Interviewer: The target is a bacterial acetyltransferase of the GNAT family.

Its sequence is: MDMLVNLFSPRIDALGLRAAKALDGSAITIRRAIPPELHILQDWTRAHFSPYWVSEVTVAMAHQPPGCLIATEGGSLLGFACYDATARGFFGPTGVAETQRGRGIGLALLHQTLVAMKSQGHAYAIIGAVGPVDFYAEAVGAMPIPTDSGDIYQGLLRAPAAFKDPGQ

The starting minibinder is: MRRRYRMNREERRLYELLEELERRAERMLRETSDEERRRKLKFFIYAVNAYREFIESGKLYRQDEIISFIIKRLAKKLFS

Backbone model:
């Protein structure tokens, strides 16, 4: 299931306030990754998530400016979020290290990445292959995209049935 | 602000058309009890509202390919 975010929604500013409050007093920094960091992102993403996400991180990082924001603390990578990776106008993949969840990092990455998308001229963000539907609906007012049998993603290459689907 | 983007003729025509479609979708939403149709109408209103704001921003150039396709298909289903 894919969802649409209206980047003009006031819910995005509200998300920013929530994220700032959650991270208040921490040493966490959210910033755009730079090209020399690609190999670090690839190794980290492979270790914590999947090779499918490594492919998307690689695509995002090839843009100028790179379409990947990262959360760091004390030189350690805590999480990331990409845009324009799956396709132009898409948000994701995004992930936070399991041991670092619950600190508001995912909210901050979501917020700052949507802001980056808007500043680059996007009116919408598409969240592809959404797992936590309620999370995005509540966080930014995202709405499920009505789909018919003839959508533009029909016929995508998939791993053999013995492998996990991308975006898990 | 007086220096905000001024729409050209084509953009203004599109903006006004989207306004009309949004109003029509809002009326249909008030009259419809079918949940699937209500979801599609709510999504249409949501997407068109953002599209009109995008036109006003003067940055209409990259997003309309994918979203325009989705909006066109949904409009055909809703207003056919």
């Amino acid at each position: 299931m894919d969802m649409l975010v209206n980047l003009f929604s006031p819910r995005i500013d509200a998300l920013g306030l929530r994220a700032a409050k959650a991270l208040d007093g921490s040493a966490i920094t959210i910033r755009r990754a730079i090209p020399p960091e690609l190999h670090i992102l690839q190794d980290w993403t492979r270790a914590h998530f999947s090779p499918y996400w490594v492919s998307e991180v690689t695509v995002a990082m090839a843009h100028q400016p790179p379409g990947c924001l990262i959360a760091t603390e004390g030189g350690s990578l805590l999480g990331f979020a990409c845009y324009d990776a799956t396709a132009r106008g898409f948000f994701g993949p995004t992930g936070v290290a399991e041991t670092q969840r619950g600190r508001g990092i995912g909210l901050a990455l979501l917020h700052q990445t949507l802001v980056a998308m808007k500043s680059q001229g996007h009116a919408y963000a598409i969240i592809g292959a959404v797992g936590p539907v309620d999370f995005y609906a509540e966080a930014v007012g995202a709405m499920p995209i009505p789909t018919d049998s003839g959508d533009i993603y029909q016929g995508l290459l998939r791993a053999p049935a013995a492998f996990k689907d991308p975006g898990q | 602000m007086r220096r905000r983007y001024r729409m050209n003729r084509e953009e203004r025509r599109l903006y006004e058309l989207l306004e009309e479609l949004e109003r029509r979708a809002e009326r249909m939403l008030r009259e419809t009890s079918d949940e699937e149709r209500r979801r599609k109408l709510k999504f249409f209103i949501y997407a068109v509202n953002a599209y009109r704001e995008f036109i006003e921003s003067g940055k209409l150039y990259r997003q309309d390919e994918i979203i325009s396709f989705i909006i066109k298909r949904l409009a055909k289903k809703l207003f056919s």

Designer: Every structure and every change in binding discussed here is a prediction, not a measurement.

Interviewer: What happens with lysine in place of Ile66 and valine in place of Phe69, both in the binder's third helix?

Designer: The variant ranks worse and has no reliable pose. Ile66 grazes the target's Arg88, Phe90, Ile126 and Ile152, while Phe69 makes no consistent contact. A positive charge may sit badly beside an arginine and hydrophobic side chains, though neither edit is tested alone.

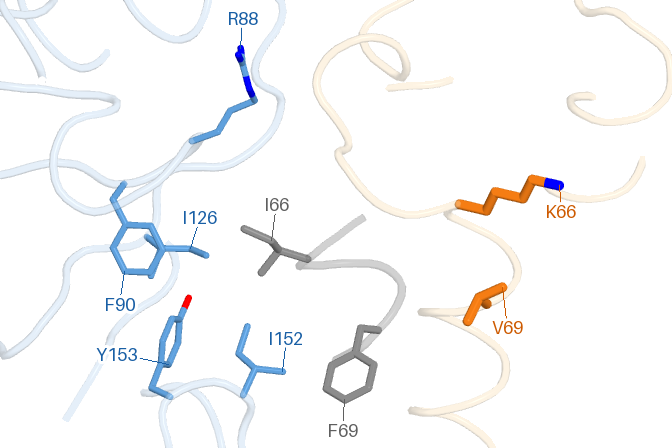
Lysine and valine in place of Ile66 and Phe69, overlaid on the parent pose near target Arg88, Phe90 and Ile126, with old side chains gray, new ones orange and target residues blue. The close-ups each come from a single predicted structure, whose polar contacts are dashed; the text goes by what most predictions agree on, which may be fewer bonds.

Interviewer: And arginine in place of Lys77, further along that helix?

Designer: The ranking hardly moves, so the parent sequence stays. Either positive side chain forms a salt bridge with the target's Asp148, although with arginine the binder's Ile70 loses its packing against target Ile145.

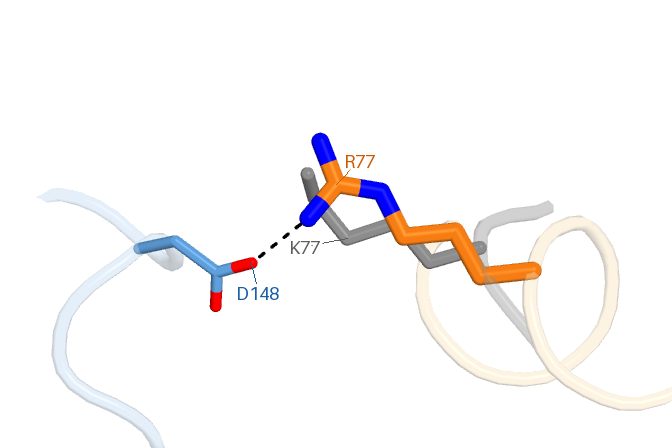
Arginine in place of Lys77, with target Asp148.

Interviewer: What about glutamine in place of Phe54, in the second helix, with lysine in place of Gln63, in the following loop?

Designer: That is a far poorer predicted binder, with no dependable pose. In the parent sequence, Phe54 rests on the target's Phe8 and Ala123, and Gln63 on its Tyr124. A polar amide plausibly suits that hydrophobic patch poorly, but the lysine could contribute too.

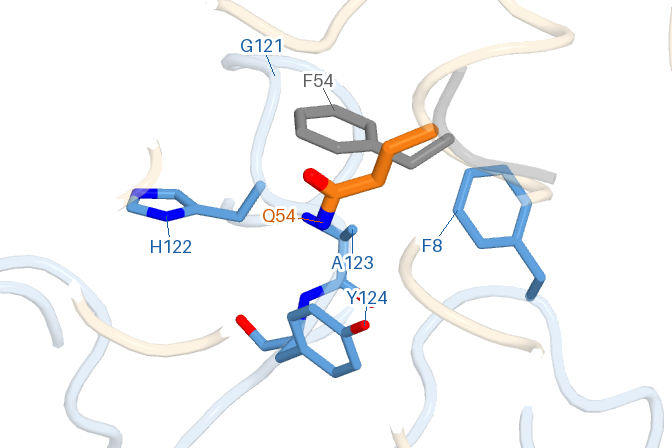
Glutamine in place of Phe54, overlaid on the parent pose near target Phe8 and Ala123.

Interviewer: How does methionine in place of Tyr46 fare, alongside arginine in place of Lys59?

Designer: The modelled interface deteriorates sharply, leaving no trustworthy pose. Tyr46, in the second helix, lies against the target's Leu4, Val5, Asn6 and Met143 and hydrogen-bonds to the backbone of its Asn6 and Gly141. Lys59, in the loop, only brushes target Ser119 and Gly121. Losing the flat aromatic ring seems the likelier cause.

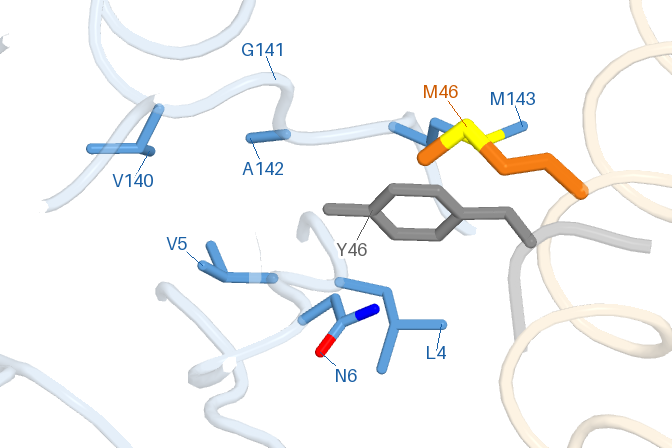
Methionine in place of Tyr46, with target Leu4, Asn6, Gly141 and Met143.

Interviewer: Suppose the second helix has aspartate in place of Ala47 and methionine in place of Phe54.

Designer: It ranks far worse, and its placement is uncertain. The backbone of Ala47 hydrogen-bonds to the target's Tyr124, so aspartate might force a charge into close quarters. Methionine may also fit the target's Phe8 and Ala123 less well than the ring does. The two effects can't be separated.

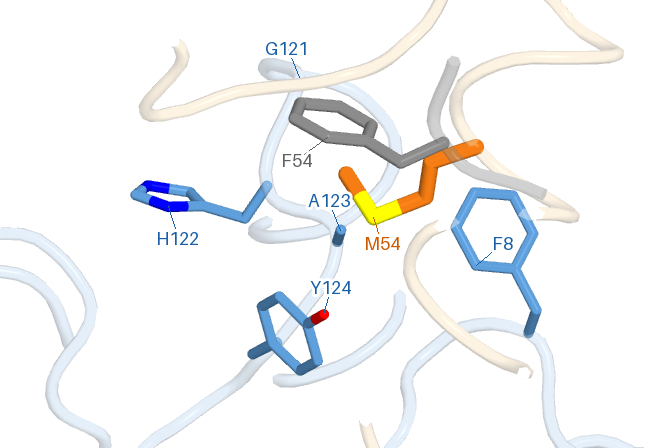
Methionine in place of Phe54, overlaid on the parent pose near target Phe8, Ala123 and Tyr124.

Interviewer: What comes of phenylalanine in place of Tyr46 and proline in place of Leu60?

Designer: The modelled interaction gets stronger, and this becomes the parent sequence. Phe46 keeps the packing on target Leu4 and Met143, while giving up the hydrogen bonds and the contacts with Val5 and Asn6. In the loop, Pro60 skims target Gly121, where leucine had no regular partner. The binder's Phe43 gains target Met143, and its Glu53 loses target Phe8. The hydroxyl at position 46 appears dispensable, and proline may stiffen the loop, but either edit could supply the gain.

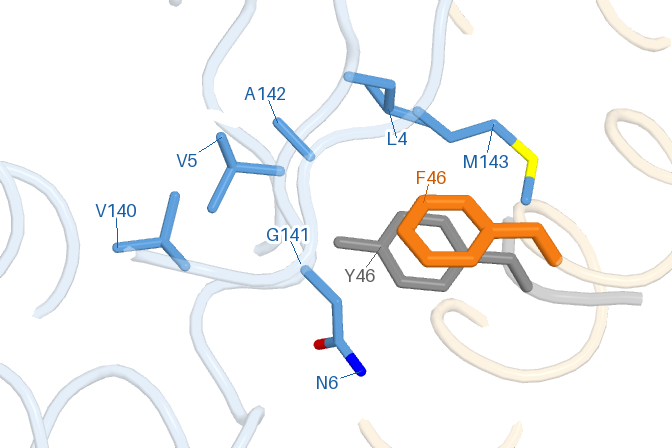
Phenylalanine in place of Tyr46, with target Leu4, Asn6 and Met143.

Interviewer: Does leucine in place of Arg62, in the loop, change anything?

Designer: Predicted binding is essentially unchanged, and the edit isn't kept. Arg62 sits near the target's Arg88, a like charge. Leucine removes that pairing but finds no lasting contact, while the binder's Glu53 regains target Phe8. The repulsion apparently costs little.

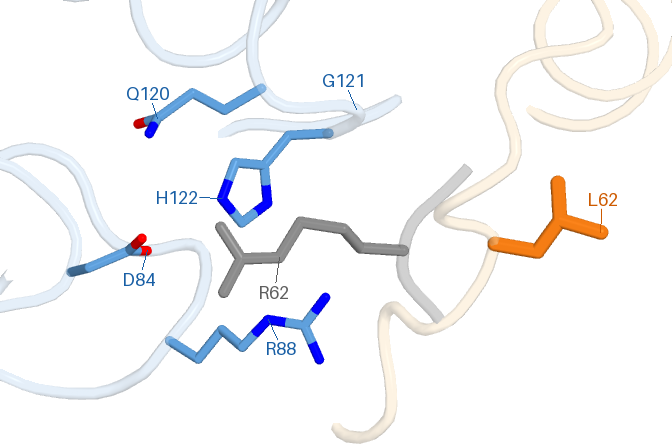
Leucine in place of Arg62, with target Asp84, Arg88 and His122.

Interviewer: And methionine in place of Ile70, in the third helix?

Designer: It ranks about level with the parent sequence, which stays. Isoleucine touches the target's Ile145 and Ser149, and methionine only Ile145. Either hydrophobic side chain seems adequate.

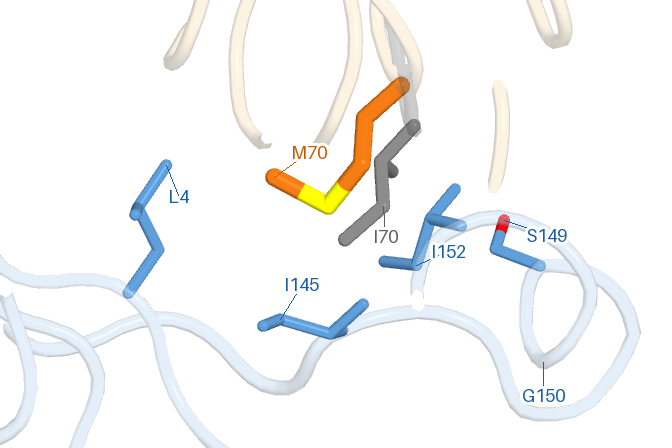
Methionine in place of Ile70, with target Ile145 and Ser149.

Interviewer: What does phenylalanine in place of Tyr51 do in the second helix?

Designer: It is predicted to destabilize the complex severely, and no convincing pose emerges. Tyr51 packs against the target's Tyr124 and hydrogen-bonds to it through the binder's backbone. Phenylalanine could in principle do both, so these contacts don't explain why the hydroxyl matters.

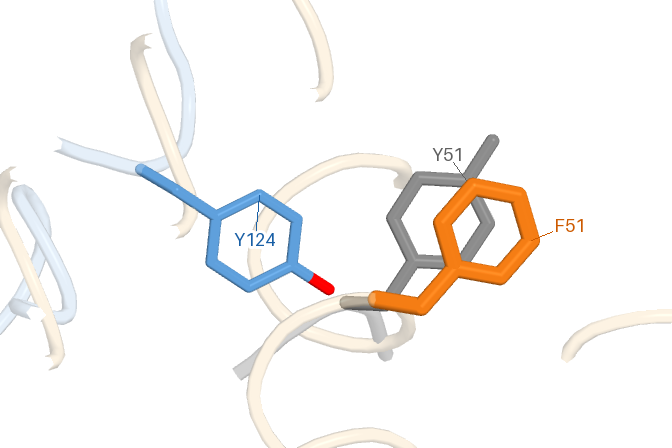
Phenylalanine in place of Tyr51, overlaid on the parent pose near target Tyr124.

Interviewer: How about asparagine in place of Arg62 with leucine in place of Ile67?

Designer: The variant ranks much worse and lacks a reliable pose. Ile67, in the third helix, nestles against the target's Leu4, Tyr124 and Ile126, and leucine branches differently. Asparagine removes the charge near target Arg88 and might alter the loop's shape. Either edit, or their combination, could be responsible.

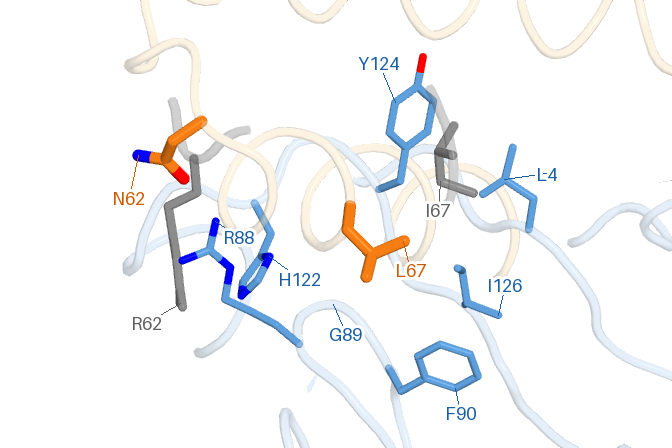
Asparagine and leucine in place of Arg62 and Ile67, overlaid on the parent pose near target Leu4, Arg88, Tyr124 and Ile126.

Interviewer: Take tyrosine in place of Phe43 and alanine in place of Ile67.

Designer: The modelled interaction gets much weaker, with no clear pose. Phe43, in the second helix, covers the target's Leu4, Met143, Pro144, Ile145 and Pro146. Tyrosine adds a polar group on that greasy surface, and alanine removes most of the side chain facing target Tyr124 and Ile126. Both could hurt.

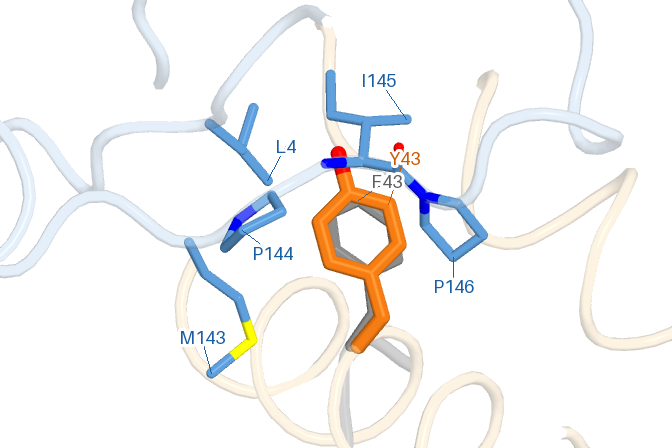
Tyrosine in place of Phe43, overlaid on the parent pose near target Leu4 and Met143 through Pro146.

Interviewer: What if it's methionine in place of Phe43, with lysine in place of Pro60?

Designer: This is a much poorer predicted binder, also without a settled pose. Methionine is hydrophobic but may not cover the target's Met143 through Pro146 as a ring does. Lysine could also loosen the loop where Pro60 grazes target Gly121.

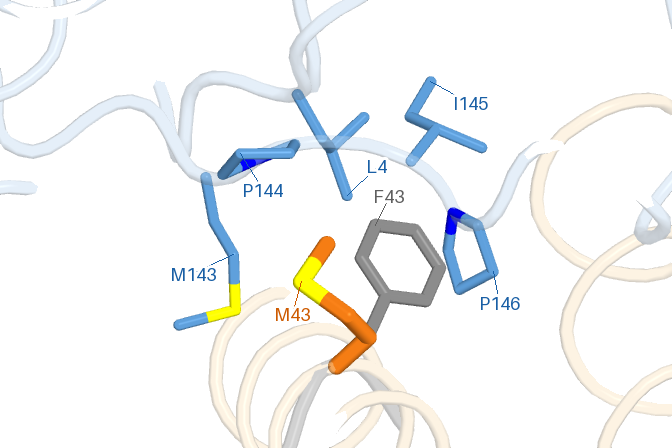
Methionine in place of Phe43, overlaid on the parent pose near target Leu4 and Met143 through Pro146.

Interviewer: And tyrosine in place of Phe43 paired with histidine in place of Arg62?

Designer: The interface deteriorates badly in the model, and the pose is uncertain. Histidine replaces a charge near the target's Arg88 that leucine replaces harmlessly. Every variant altering Phe43 falls far behind, which suggests its hydrophobic patch needs that ring, although each carries another edit.

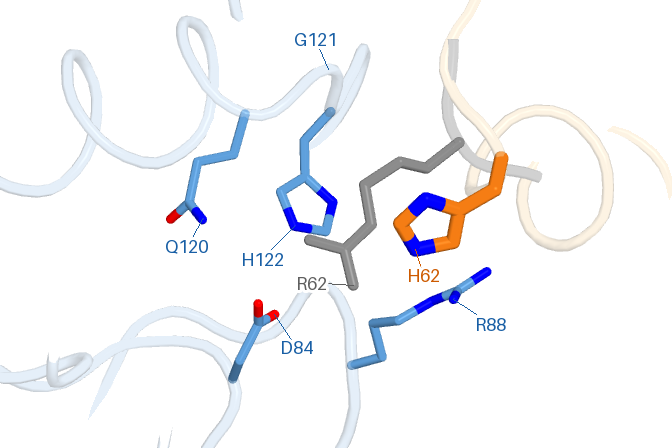
Histidine in place of Arg62, overlaid on the parent pose near target Asp84, Arg88 and His122.

Interviewer: What follows from isoleucine in place of Ala50, in the second helix?

Designer: It is predicted to stabilize the complex and is carried forward. Alanine touches the target's Asn6 and Tyr124; isoleucine keeps both and reaches Leu4, probably filling spare room. The binder's Tyr61 gains target Gly121 and His122, and its Glu53 gains target Phe8. Meanwhile, binder Tyr51 loses its hydrogen bond to target Tyr124, Ile67 leaves target Leu4, and Arg62 is no longer close to target Arg88.

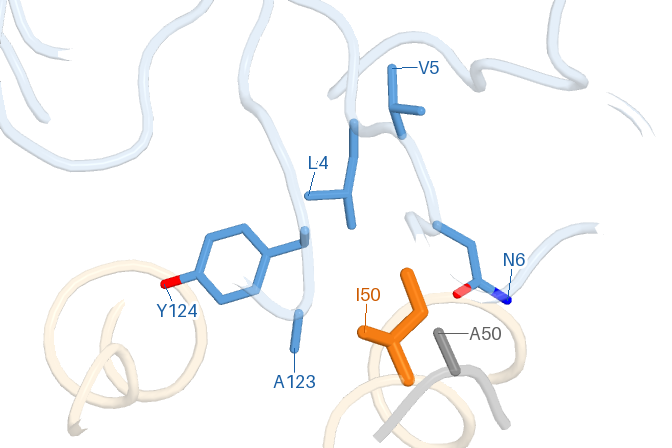
Isoleucine in place of Ala50, with target Leu4, Asn6 and Tyr124.

Interviewer: How does isoleucine in place of Phe54 do with valine in place of Phe69?

Designer: The pair ranks better, giving a new parent sequence. By now Phe54 touches only the target's Ala123, whereas isoleucine reaches Phe8 too. Valine gives up the contacts Phe69 has acquired with target Gly150, Asp151 and Ile152. The binder's Tyr61 adds target Phe8 and Lys118, and Arg62 nears target Arg88 again. Binder Gln63 loses a hydrogen bond to the target's Tyr124 backbone, and Leu74 leaves target Ser149. Better packing around target Phe8 may outweigh these losses, though neither edit is isolated.

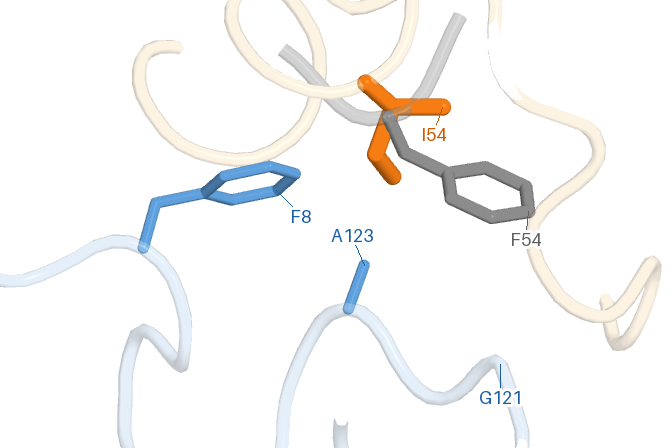
Isoleucine in place of Phe54, with target Phe8, Gly121 and Ala123.

Interviewer: What about valine in place of Arg37 and leucine in place of Ile67?

Designer: The modelled interface improves, and both edits are kept. Position 37, in the second helix, has no consistent target contact either way. Leu67, like isoleucine, packs on the target's Tyr124 and bonds to it through the binder's backbone. Further along, binder Arg73 gains target Ser149, and Leu74 gains target Pro146. The third helix may settle differently, but the edited residues' contacts don't explain the gain. Leu67 also appears in the much poorer variant with Asn62, so its effect may depend on its surroundings.

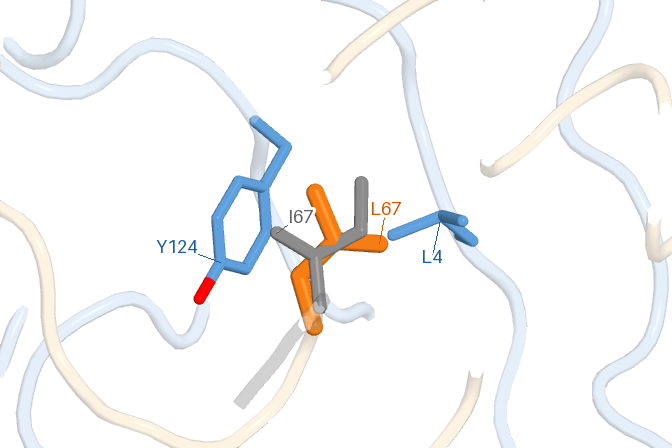
Leucine in place of Ile67, with target Leu4 and Tyr124.

Interviewer: And lysine in place of Leu17, in the first helix, with leucine in place of Arg62?

Designer: The ranking is much the same, and neither is retained. Position 17 makes no steady contact with the target. Arg62 now forms a salt bridge with target Asp84 while lying against target Arg88. Leucine drops both, keeping the packing on target Gly121 and His122 and the backbone hydrogen bond to Gly121. Binder Arg73 also loses target Ser149. The lost attraction and repulsion may roughly cancel.

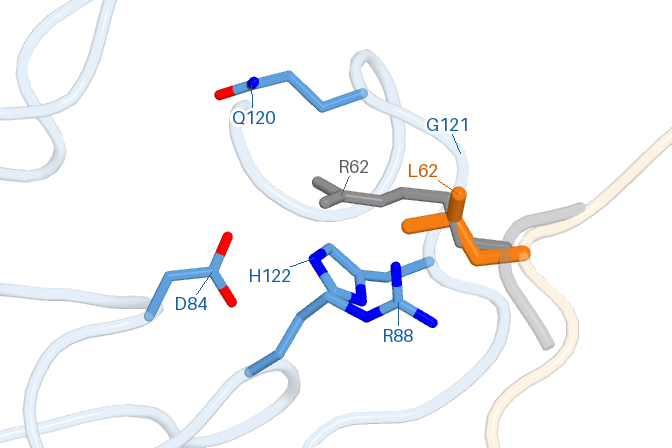
Leucine in place of Arg62, with target Asp84, Arg88, Gly121 and His122.

Interviewer: Which design comes out best overall?

Designer: The one carrying Val37, Phe46, Ile50, Ile54, Pro60, Leu67 and Val69. It ranks far better than the start, with a confidently predicted interface.

Its sequence is: MRRRYRMNREERRLYELLEELERRAERMLRETSDEEVRRKLKFFIFAVNIYREIIESGKPYRQDEILSVIIKRLAKKLFS

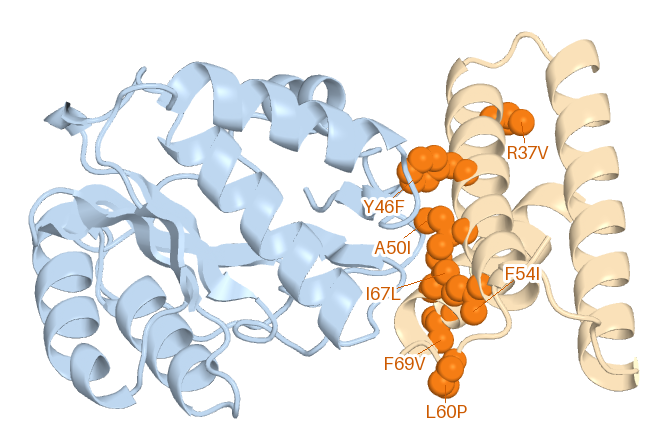
The final complex, with the target pale blue, the binder pale orange and side chains that differ from the start as orange spheres.

Interviewer: What does this target want from a binder?

Designer: The predictions favor a hydrophobic face on the second helix. Phe43 covers the target's Leu4 and Met143 through Pro146, with Phe46 beside it on Leu4, Asn6 and Met143. Ile50, the one improvement traced to a single edit, spans target Leu4, Asn6 and Tyr124, and Ile54 meets target Phe8 and Ala123. In the loop, Tyr61 packs on target Phe8, Lys118 and Gly121 through Ala123. The third helix adds hydrophobic side chains at 66, 67, 70 and 74, facing target Ile126, Tyr124, Ile145 and Pro146 respectively.

Polar contacts complete the modelled interface. Binder Lys40 and Lys77 pair with target Asp148, and arginine serves equally at 77. Binder Glu53 and Asp64 hydrogen-bond to target Asn6 and Tyr124, while position 62 accepts arginine or leucine.

The predictions argue clearly against removing the hydroxyl of Tyr51, at least in the parent sequence where that edit is tried. More tentatively, since these edits come in pairs, they disfavor replacing Phe43, losing the ring at 46, shrinking 67 to alanine, and putting charged or polar side chains at 47, 54 or 66.